The target is a bacterial protein containing a muconolactone isomerase domain. Its binding site combines a helical surface with neighbouring strands and loops.

Target sequence: MRKFLLVVVLLAGWGSVHSQTPMKPTCVLVSLTVKPEMRSKVAPVMQQEVTDTVQAYLDGKILQWYSRADGTGVVFLLNATSVEDAKGIMGALPLDKAGLVDLQFTPLAPLQPLKRLLGPKQ

Starting minibinder, 87 residues: HLTPAEKLEARKVKARALIPELKVSLAGSKAYLVALKAYYKQLLAESSDKADRAELKAEKKEDVQNVLDQQQEIKMIIGVLEGVLAQ

Predicted structure:
């Protein structure tokens, strides 16, 4: 099973694998949403959260940030090269320390040519 | 390699650049809130069903509160940045 699966994967991905090497992330996108059941606990933490977030921005740990237009949360672009590093940056912030938020992490790399996204048969 | 004074100036440059953008965002949020309230006013004027009207009022209350919370957060960020500029 395992040996056959390894051979099949290599052969089946032959043209795709060799043309698409995963890139090391250069930044990490983070979506932050307050847990609905924790919303009442946010207010006491918010002044410190804002202060620490602005400090992280001014120190270059946060590259950009945006409120979602519907007011449900925040999106960060972090100066991090792995999800582990991004978790460290967010874990220093009060809302995450207090367990009040859900975080989704999307590691990003430099823009690639569109034909590379379609695979080698282009 | 930056001195402490150069690091402070770099932080001030970032703060000066960001504050105008946040003020534009705050003004946009205020305009969006006006449009959002007008949207719900129209929906309520067109609805006669008691259960539908109750649901619309609850949705309006939640949506309006989310926008107001966003505005307060923007104001807090501006306040912190202005504090940096005062150093």
């Amino acid at each position: 099973m395992r040996k056959f699966l390894l051979v099949v994967v290599l052969l089946a991905g032959w043209g795709s694998v060799h043309s698409q090497t995963p890139m090391k992330p250069t930044c990490v996108l983070v979506s932050l949403t307050v847990k609905p059941e924790m919303r009442s606990k946010v207010a006491p933490v918010m002044q410190q959260e804002v202060t620490d977030t602005v400090q992280a921005y001014l120190d270059g740990k946060i590259l950009q940030w945006y409120s979602r237009a519907d007011g449900t949360g925040v999106v960060f672009l972090l100066n991090a090269t792995s999800v582990e590093d991004a978790k460290g940056i967010m874990g220093a912030l009060p809302l995450d320390k207090a367990g009040l938020v859900d975080l989704q992490f999307t590691p990003l790399a430099p823009l690639q040519p569109l034909k590379r996204l379609l695979g080698p048969k282009q | 390699h930056l001195t402490p004074a150069e690091k402070l100036e770099a932080r001030k440059v970032k703060a000066r650049a960001l504050i105008p953008e946040l003020k534009v965002s705050l003004a946009g949020s205020k305009a969006y809130l006006v449009a959002l309230k007008a949207y719900y006013k129209q929906l309520l004027a067109e609805s006669s069903d008691k259960a539908d009207r109750a649901e619309l009022k609850a949705e309006k209350k939640e949506d309006v509160q989310n926008v107001l919370d966003q505005q307060q957060e923007i104001k807090m960020i501006i306040g912190v940045l202005e504090g940096v500029l005062a150093q």

The target's helical surface presents Met46, Val50, Val54, Tyr57 and Leu58, with Trp65 and Ser67 on a strand nearby. The binder's first helix meets the region around target Tyr57 and Leu58, while its second runs across target Met46, Val50, Val54 and the strand.

All structures and binding effects here are model predictions, not experimental findings. Each step makes one or more replacements in the best binder so far, called the reference, and is judged against it.

## Step 1: K14D

If we make K14D, do we lose affinity? Yes, predicted affinity falls sharply. Binder Lys14 lies against target Tyr57 and Leu58 and hydrogen-bonds to the Leu58 backbone, whereas the variant cannot be placed reliably. Aspartate probably lacks both the reach and the hydrogen-bond donor that this position needs. Lys14 stays.

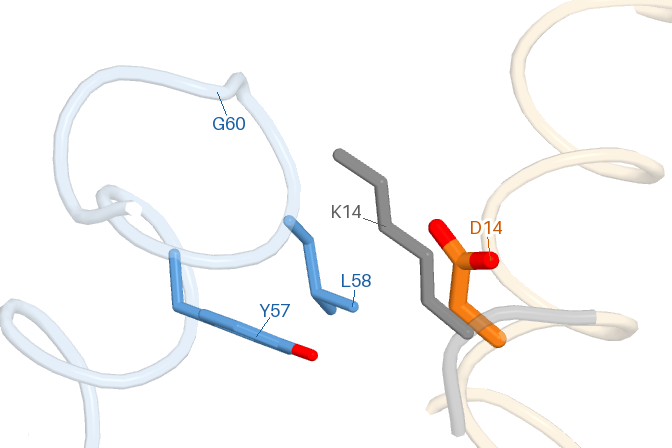
K14D beside target Tyr57, Leu58 and Gly60, with the old side chain gray, the new one orange and target residues blue. Each close-up shows one of several predicted models, with close polar atoms joined by dashes; some don't hold up in repeat predictions, and the text doesn't count them.

## Step 2: Y32V

Does binding survive Y32V intact? No, it is predicted to weaken. Tyr32, on the binder's first helix, only grazes target Ala69, yet with valine the pose becomes uncertain. So faint a contact does not explain the loss. Valine branches at its beta carbon and may suit the helix less well. We keep Tyr32.

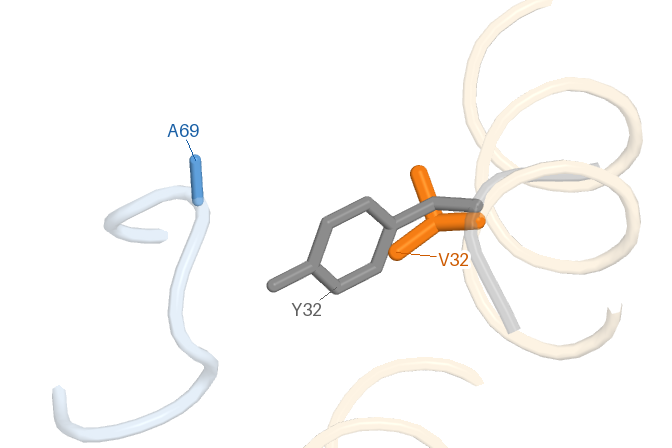
Y32V near target Ala69, with the variant laid onto the reference pose.

## Step 3: K14V

Does the K14V variant lose or gain affinity relative to the reference? It loses a great deal in the prediction. No dependable pose replaces the one in which lysine meets target Tyr57 and Leu58. Valine is uncharged, which suggests that aspartate's negative charge is not the whole problem in step 1. The reference stands.

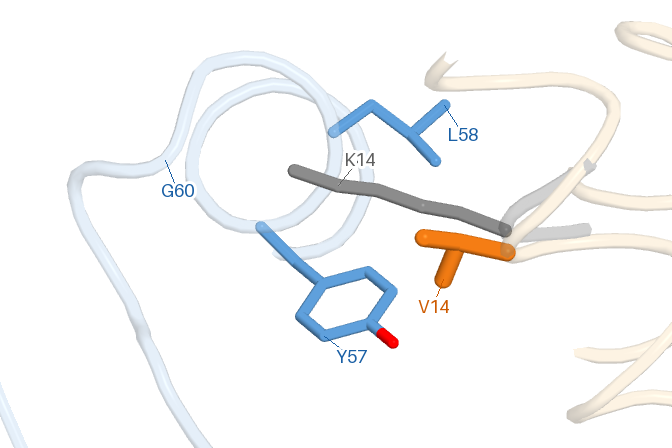
K14V near target Tyr57, Leu58 and Gly60, with the variant laid onto the reference pose.

## Step 4: L18I and Q70L

Do L18I and Q70L together leave binding unchanged? No, predicted binding goes down. On the binder's first helix, Ile18 touches target Tyr57 as leucine does. On the second, Gln70 contacts target Ser67 and hydrogen-bonds to the Arg68 backbone, whereas Leu70 only skims Ser67, and the pose shifts. Losing that bond is a plausible cause, but the replacements cannot be judged separately. Neither is kept.

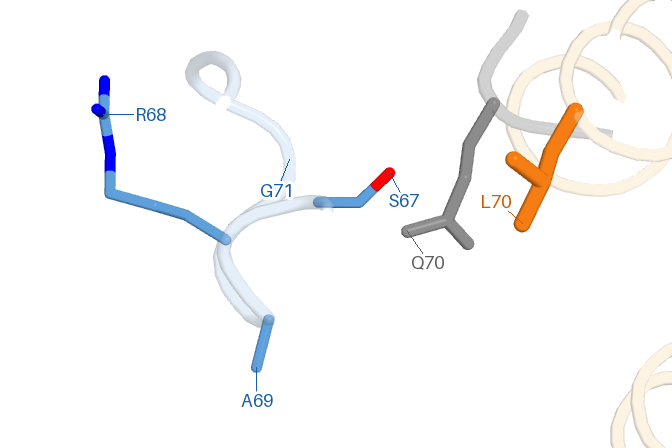
Q70L beside target Ser67, Arg68, Ala69 and Gly71.

## Step 5: K14I

Does K14I weaken or strengthen the binder's grip? It greatly weakens the modelled grip. Isoleucine offers target Tyr57 and Leu58 more nonpolar surface than valine, but again no trustworthy pose emerges. Taken together, the replacements here suggest that lysine's long chain and terminal amine matter more than hydrophobicity alone. Lys14 remains.

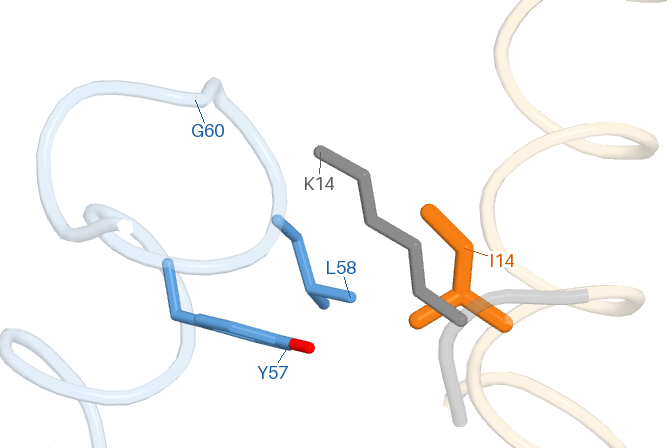
K14I beside target Tyr57, Leu58 and Gly60.

## Step 6: M76N

If we make M76N, do we lose affinity? Yes, computed affinity drops steeply. Met76, on the binder's second helix, rests on target Val50, and the variant has no well-defined placement. Short, polar asparagine is probably a poor substitute for a flexible nonpolar chain against this surface. We retain Met76.

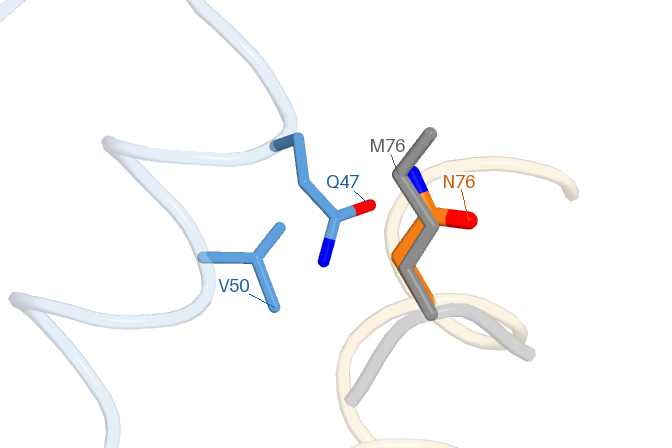
M76N beside target Gln47 and Val50.

## Step 7: Y32I

Does binding survive Y32I intact? No, predicted binding weakens. As with valine, an uncertain pose replaces tyrosine's light touch on target Ala69. Both replacements are beta-branched and remove an aromatic ring, so the cause may lie in the binder's own structure. The reference is unchanged.

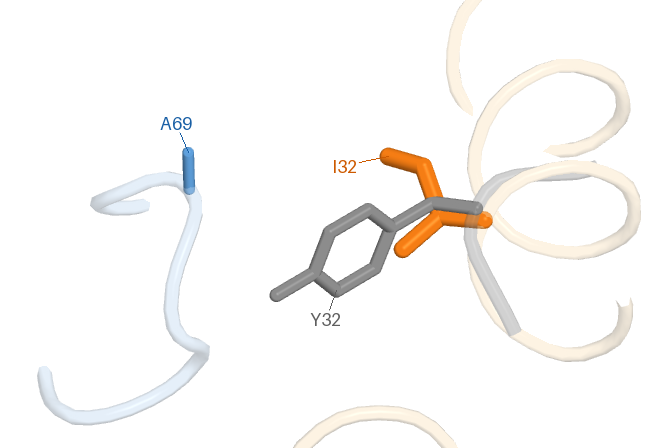
Y32I near target Ala69, with the variant laid onto the reference pose.

## Step 8: E73Y

Does the E73Y variant lose or gain affinity? It gains predicted affinity. Glu73, on the binder's second helix, contacts only target Met46, while tyrosine also reaches Val50 and Val74. All of these target residues are nonpolar, so an aromatic ring probably covers them better than a carboxylate, which is costly to remove from water. This variant becomes the reference.

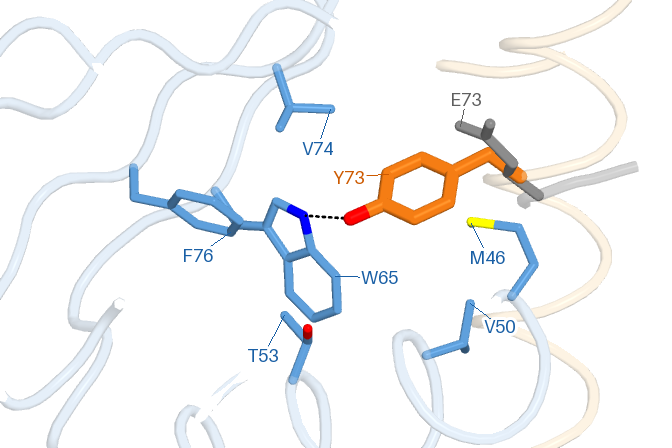
E73Y among target Met46, Val50, Trp65 and Val74.

## Step 9: R11P

Does R11P leave binding unchanged? Yes, predicted binding is about the same. Arg11, on the binder's first helix, touches target Leu58, hydrogen-bonds to Gln55 and forms a salt bridge with Asp59. Proline keeps only the Leu58 contact, while binder Lys14 gains a hydrogen bond to the target's Tyr57 backbone. That bond may compensate, or arginine's polar contacts may add little in water. Arg11 stays.

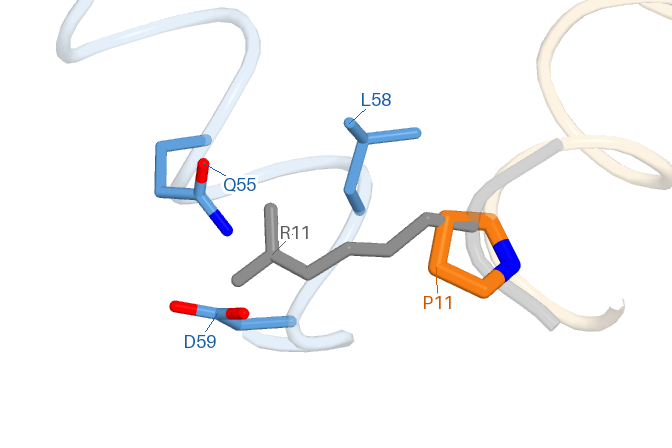
R11P beside target Gln55, Leu58 and Asp59.

## Step 10: L18F

Does L18F weaken or strengthen the grip? It strengthens it, according to the prediction. Both side chains meet target Tyr57 and Trp65, but phenylalanine may fit these aromatic neighbours better. The pose also shifts: binder Leu81 picks up target Leu58, binder Asn66 loses a hydrogen bond to target Arg39, and binder Gln70 leaves target Gly71. Phe18 joins Tyr73 in the reference.

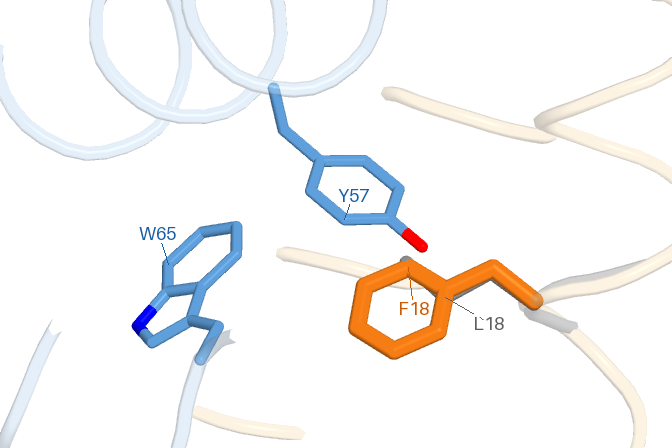
L18F beside target Tyr57 and Trp65, with the old binder laid onto the new pose.

## Step 11: E59G

If we make E59G, do we lose affinity? No, predicted affinity is essentially kept. Position 59, on the binder's second helix, has no persistent target contact with either residue. Binder Ile77 gains a contact with target Val54, without evident net benefit. The reference keeps Glu59.

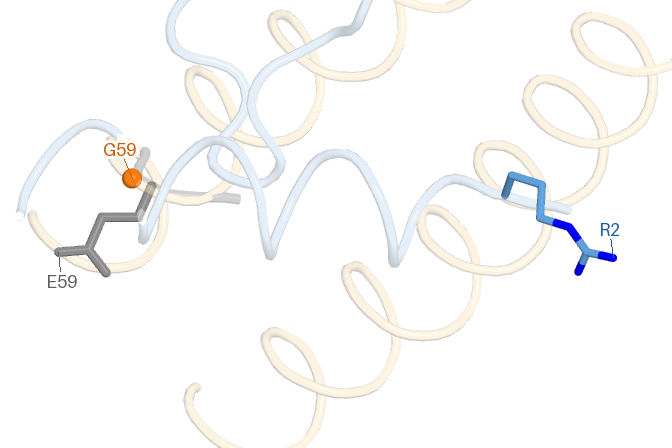
E59G shown with target Arg2.

## Step 12: E59V

Does binding survive E59V intact? Yes, modelled binding is about the same. Valine, like glutamate, makes no lasting contact with the target. Tolerance of both glycine and valine suggests that little depends on this side chain. The replacement is not carried forward.

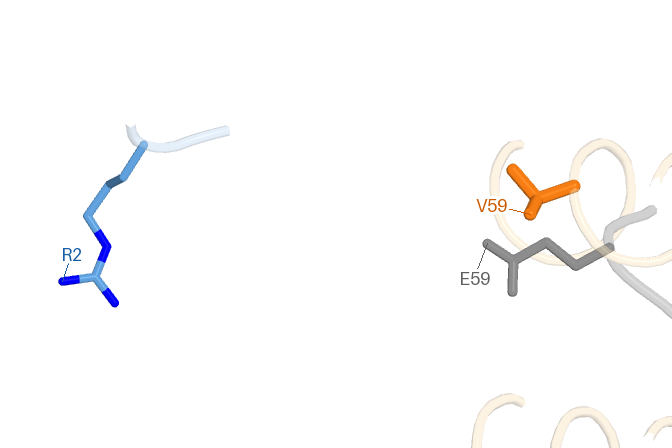
E59V shown with target Arg2.

## Step 13: F18K and Y73I

Does the variant with F18K and Y73I lose or gain affinity? It loses predicted affinity. Binder Lys18 still touches target Tyr57 and Trp65. Binder Tyr73 by now contacts target Met46, Val50, Trp65 and Val74 and hydrogen-bonds to Trp65, but isoleucine retains only Met46. Binder Met76, Val80 and Val84 also lose target Met46, Thr51 and Leu58, respectively. Reduced coverage at position 73 is a likely contributor, though the charge at 18 may matter too. Both aromatic residues stay.

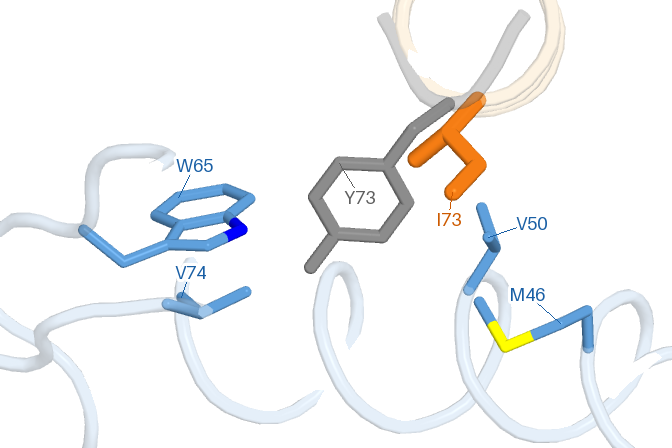
Y73I among target Met46, Val50, Trp65 and Val74.

## Step 14: R11L

Does R11L leave binding unchanged? Yes, computed binding hardly moves. Leucine preserves the contact with target Leu58 and gives up the Asp59 salt bridge. Elsewhere, binder Tyr32 meets target Asp70, and binder Gln70 regains target Ser67 and its bond to the Arg68 backbone. As with proline, the salt bridge appears dispensable, but with no gain the reference keeps Arg11.

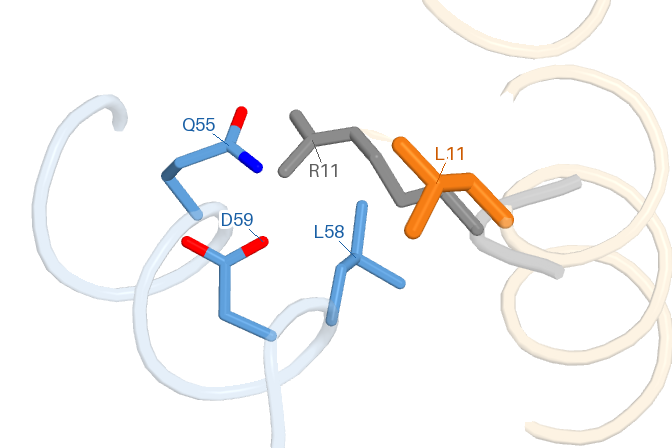
R11L beside target Gln55, Leu58 and Asp59.

## Step 15: L81R

Does L81R weaken or strengthen the binder's hold? It weakens the predicted hold severely. Leu81, on the binder's second helix, sits against target Val54 and Leu58, and the arginine variant cannot be docked with confidence. Pressing a long, charged side chain onto this nonpolar patch is probably costly. We set it aside.

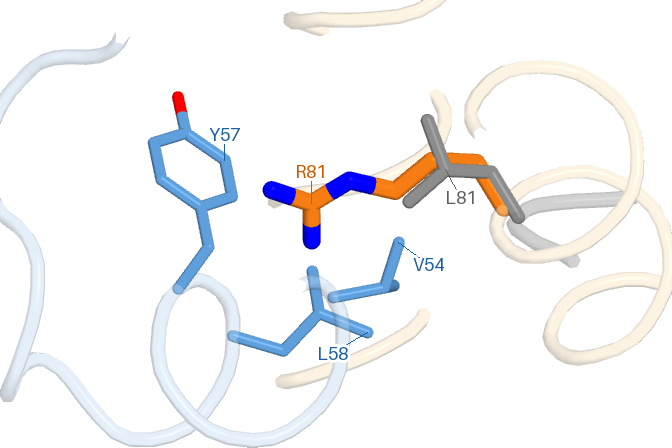
L81R near target Val54, Tyr57 and Leu58, with the variant laid onto the reference pose.

## Step 16: Y32W

If we make Y32W, do we lose affinity? No, affinity is expected to stay about level. Neither binder Tyr32 in this reference nor its replacement touches the target consistently. Since tryptophan is tolerated where valine and isoleucine are not, an aromatic ring or the absence of beta branching may be what matters, although those variants come from an earlier reference. Tyr32 remains.

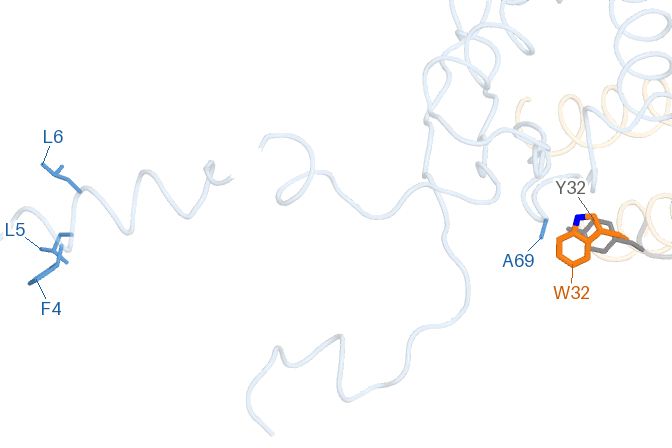
Y32W shown with target Phe4, Leu5, Leu6 and Ala69.

## Step 17: Q70N and L81V

Does binding survive Q70N and L81V intact? Yes, and it is predicted to improve. Binder Gln70 only brushes target Ser67 and Arg68, whereas asparagine hydrogen-bonds to Ser67 and lies against Gly71. Binder Val81 keeps target Val54 but gives up Leu58. Binder Tyr32 also gains target Ala69 and Asp70, and binder Val80 gains target Val50. The shorter side chains may let the helix settle closer, but neither earns the credit alone. Both enter the reference.

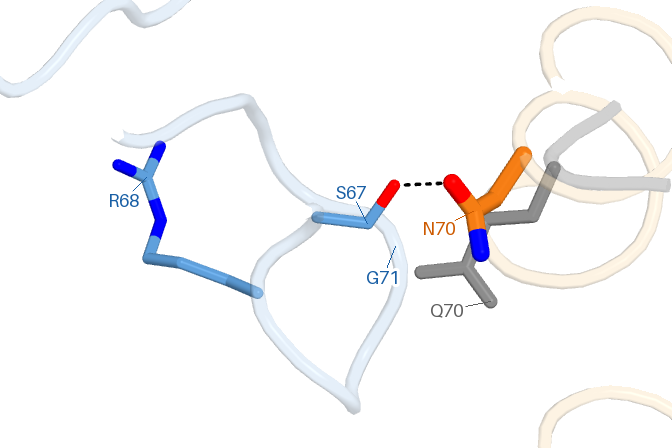
Q70N beside target Ser67, Arg68 and Gly71.

## Step 18: V80F

Does the V80F variant lose or gain affinity? It suffers a large predicted loss. Val80, on the binder's second helix, nestles against target Val50, Thr51 and Val54. Phenylalanine trades Val50 for Gln55, and the binder adopts a different pose. The ring is probably too bulky for the original fit, so Val80 stays.

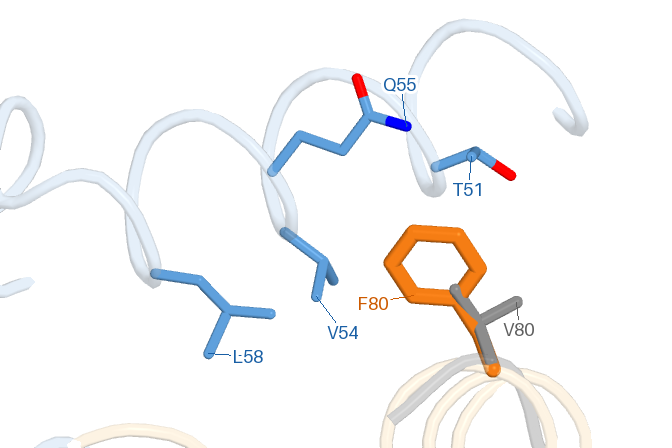
V80F near target Thr51, Val54, Gln55 and Leu58, with the old binder laid onto the new pose.

## Step 19: V81W

Does V81W leave binding unchanged? No, predicted binding goes far down. Tryptophan extends beyond target Val54 to Tyr57 and Leu58. However, binder Lys14 loses both its contact and its backbone hydrogen bond with target Tyr57, and binder Arg11 loses its salt bridge to target Asp59. The large ring seems to gain contacts at its neighbours' expense, and the earlier steps point to Lys14 as the more serious loss. We keep Val81.

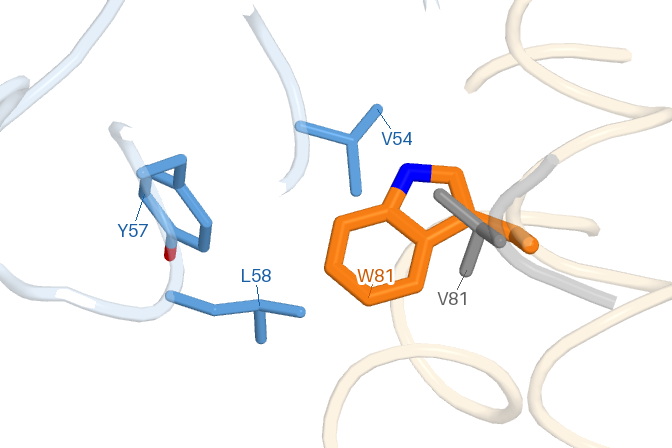
V81W beside target Val54, Tyr57 and Leu58.

## The resulting design

The best design overall is the reference from step 17, carrying L18F, Q70N, E73Y and L81V. It is predicted to bind far better than the start, and its interface is modelled with confidence.

Final sequence: HLTPAEKLEARKVKARAFIPELKVSLAGSKAYLVALKAYYKQLLAESSDKADRAELKAEKKEDVQNVLDNQQYIKMIIGVVEGVLAQ

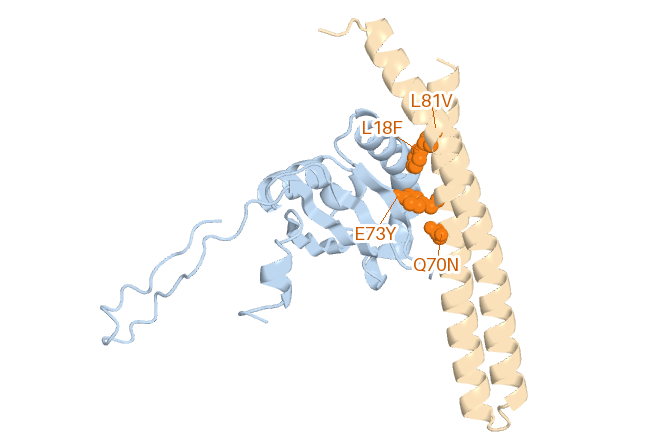
The whole final complex, with the target pale blue, the binder pale orange and side chains that differ from the start as orange spheres.

## What this target wants

On the binder's first helix, the predictions favor lysine at 14, reaching across target Tyr57 and Leu58 to bond with the backbone, and phenylalanine at 18, against target Tyr57 and Trp65. On the second, they favor tyrosine at 73 and methionine at 76 over the nonpolar surface around target Met46 and Val50, with compact nonpolar residues at 80 and 81 against target Val54. Asparagine at 70, bonded to target Ser67, is favored together with valine at 81. Binder Ile77 and Val84 add nonpolar contacts, and binder Glu62 pairs with target Arg39, though their importance is untested.

Binder positions 11 and 59 tolerate the replacements tried, while 32 does better with an aromatic residue than a beta-branched one. The predictions argue against short or beta-branched residues at 14, a small polar residue at 76, arginine at 81, and bulky rings at 80 or 81. Large rings are favored where the target appears to have room for them, as at 18 and 73, and disfavored where they disturb the surrounding fit.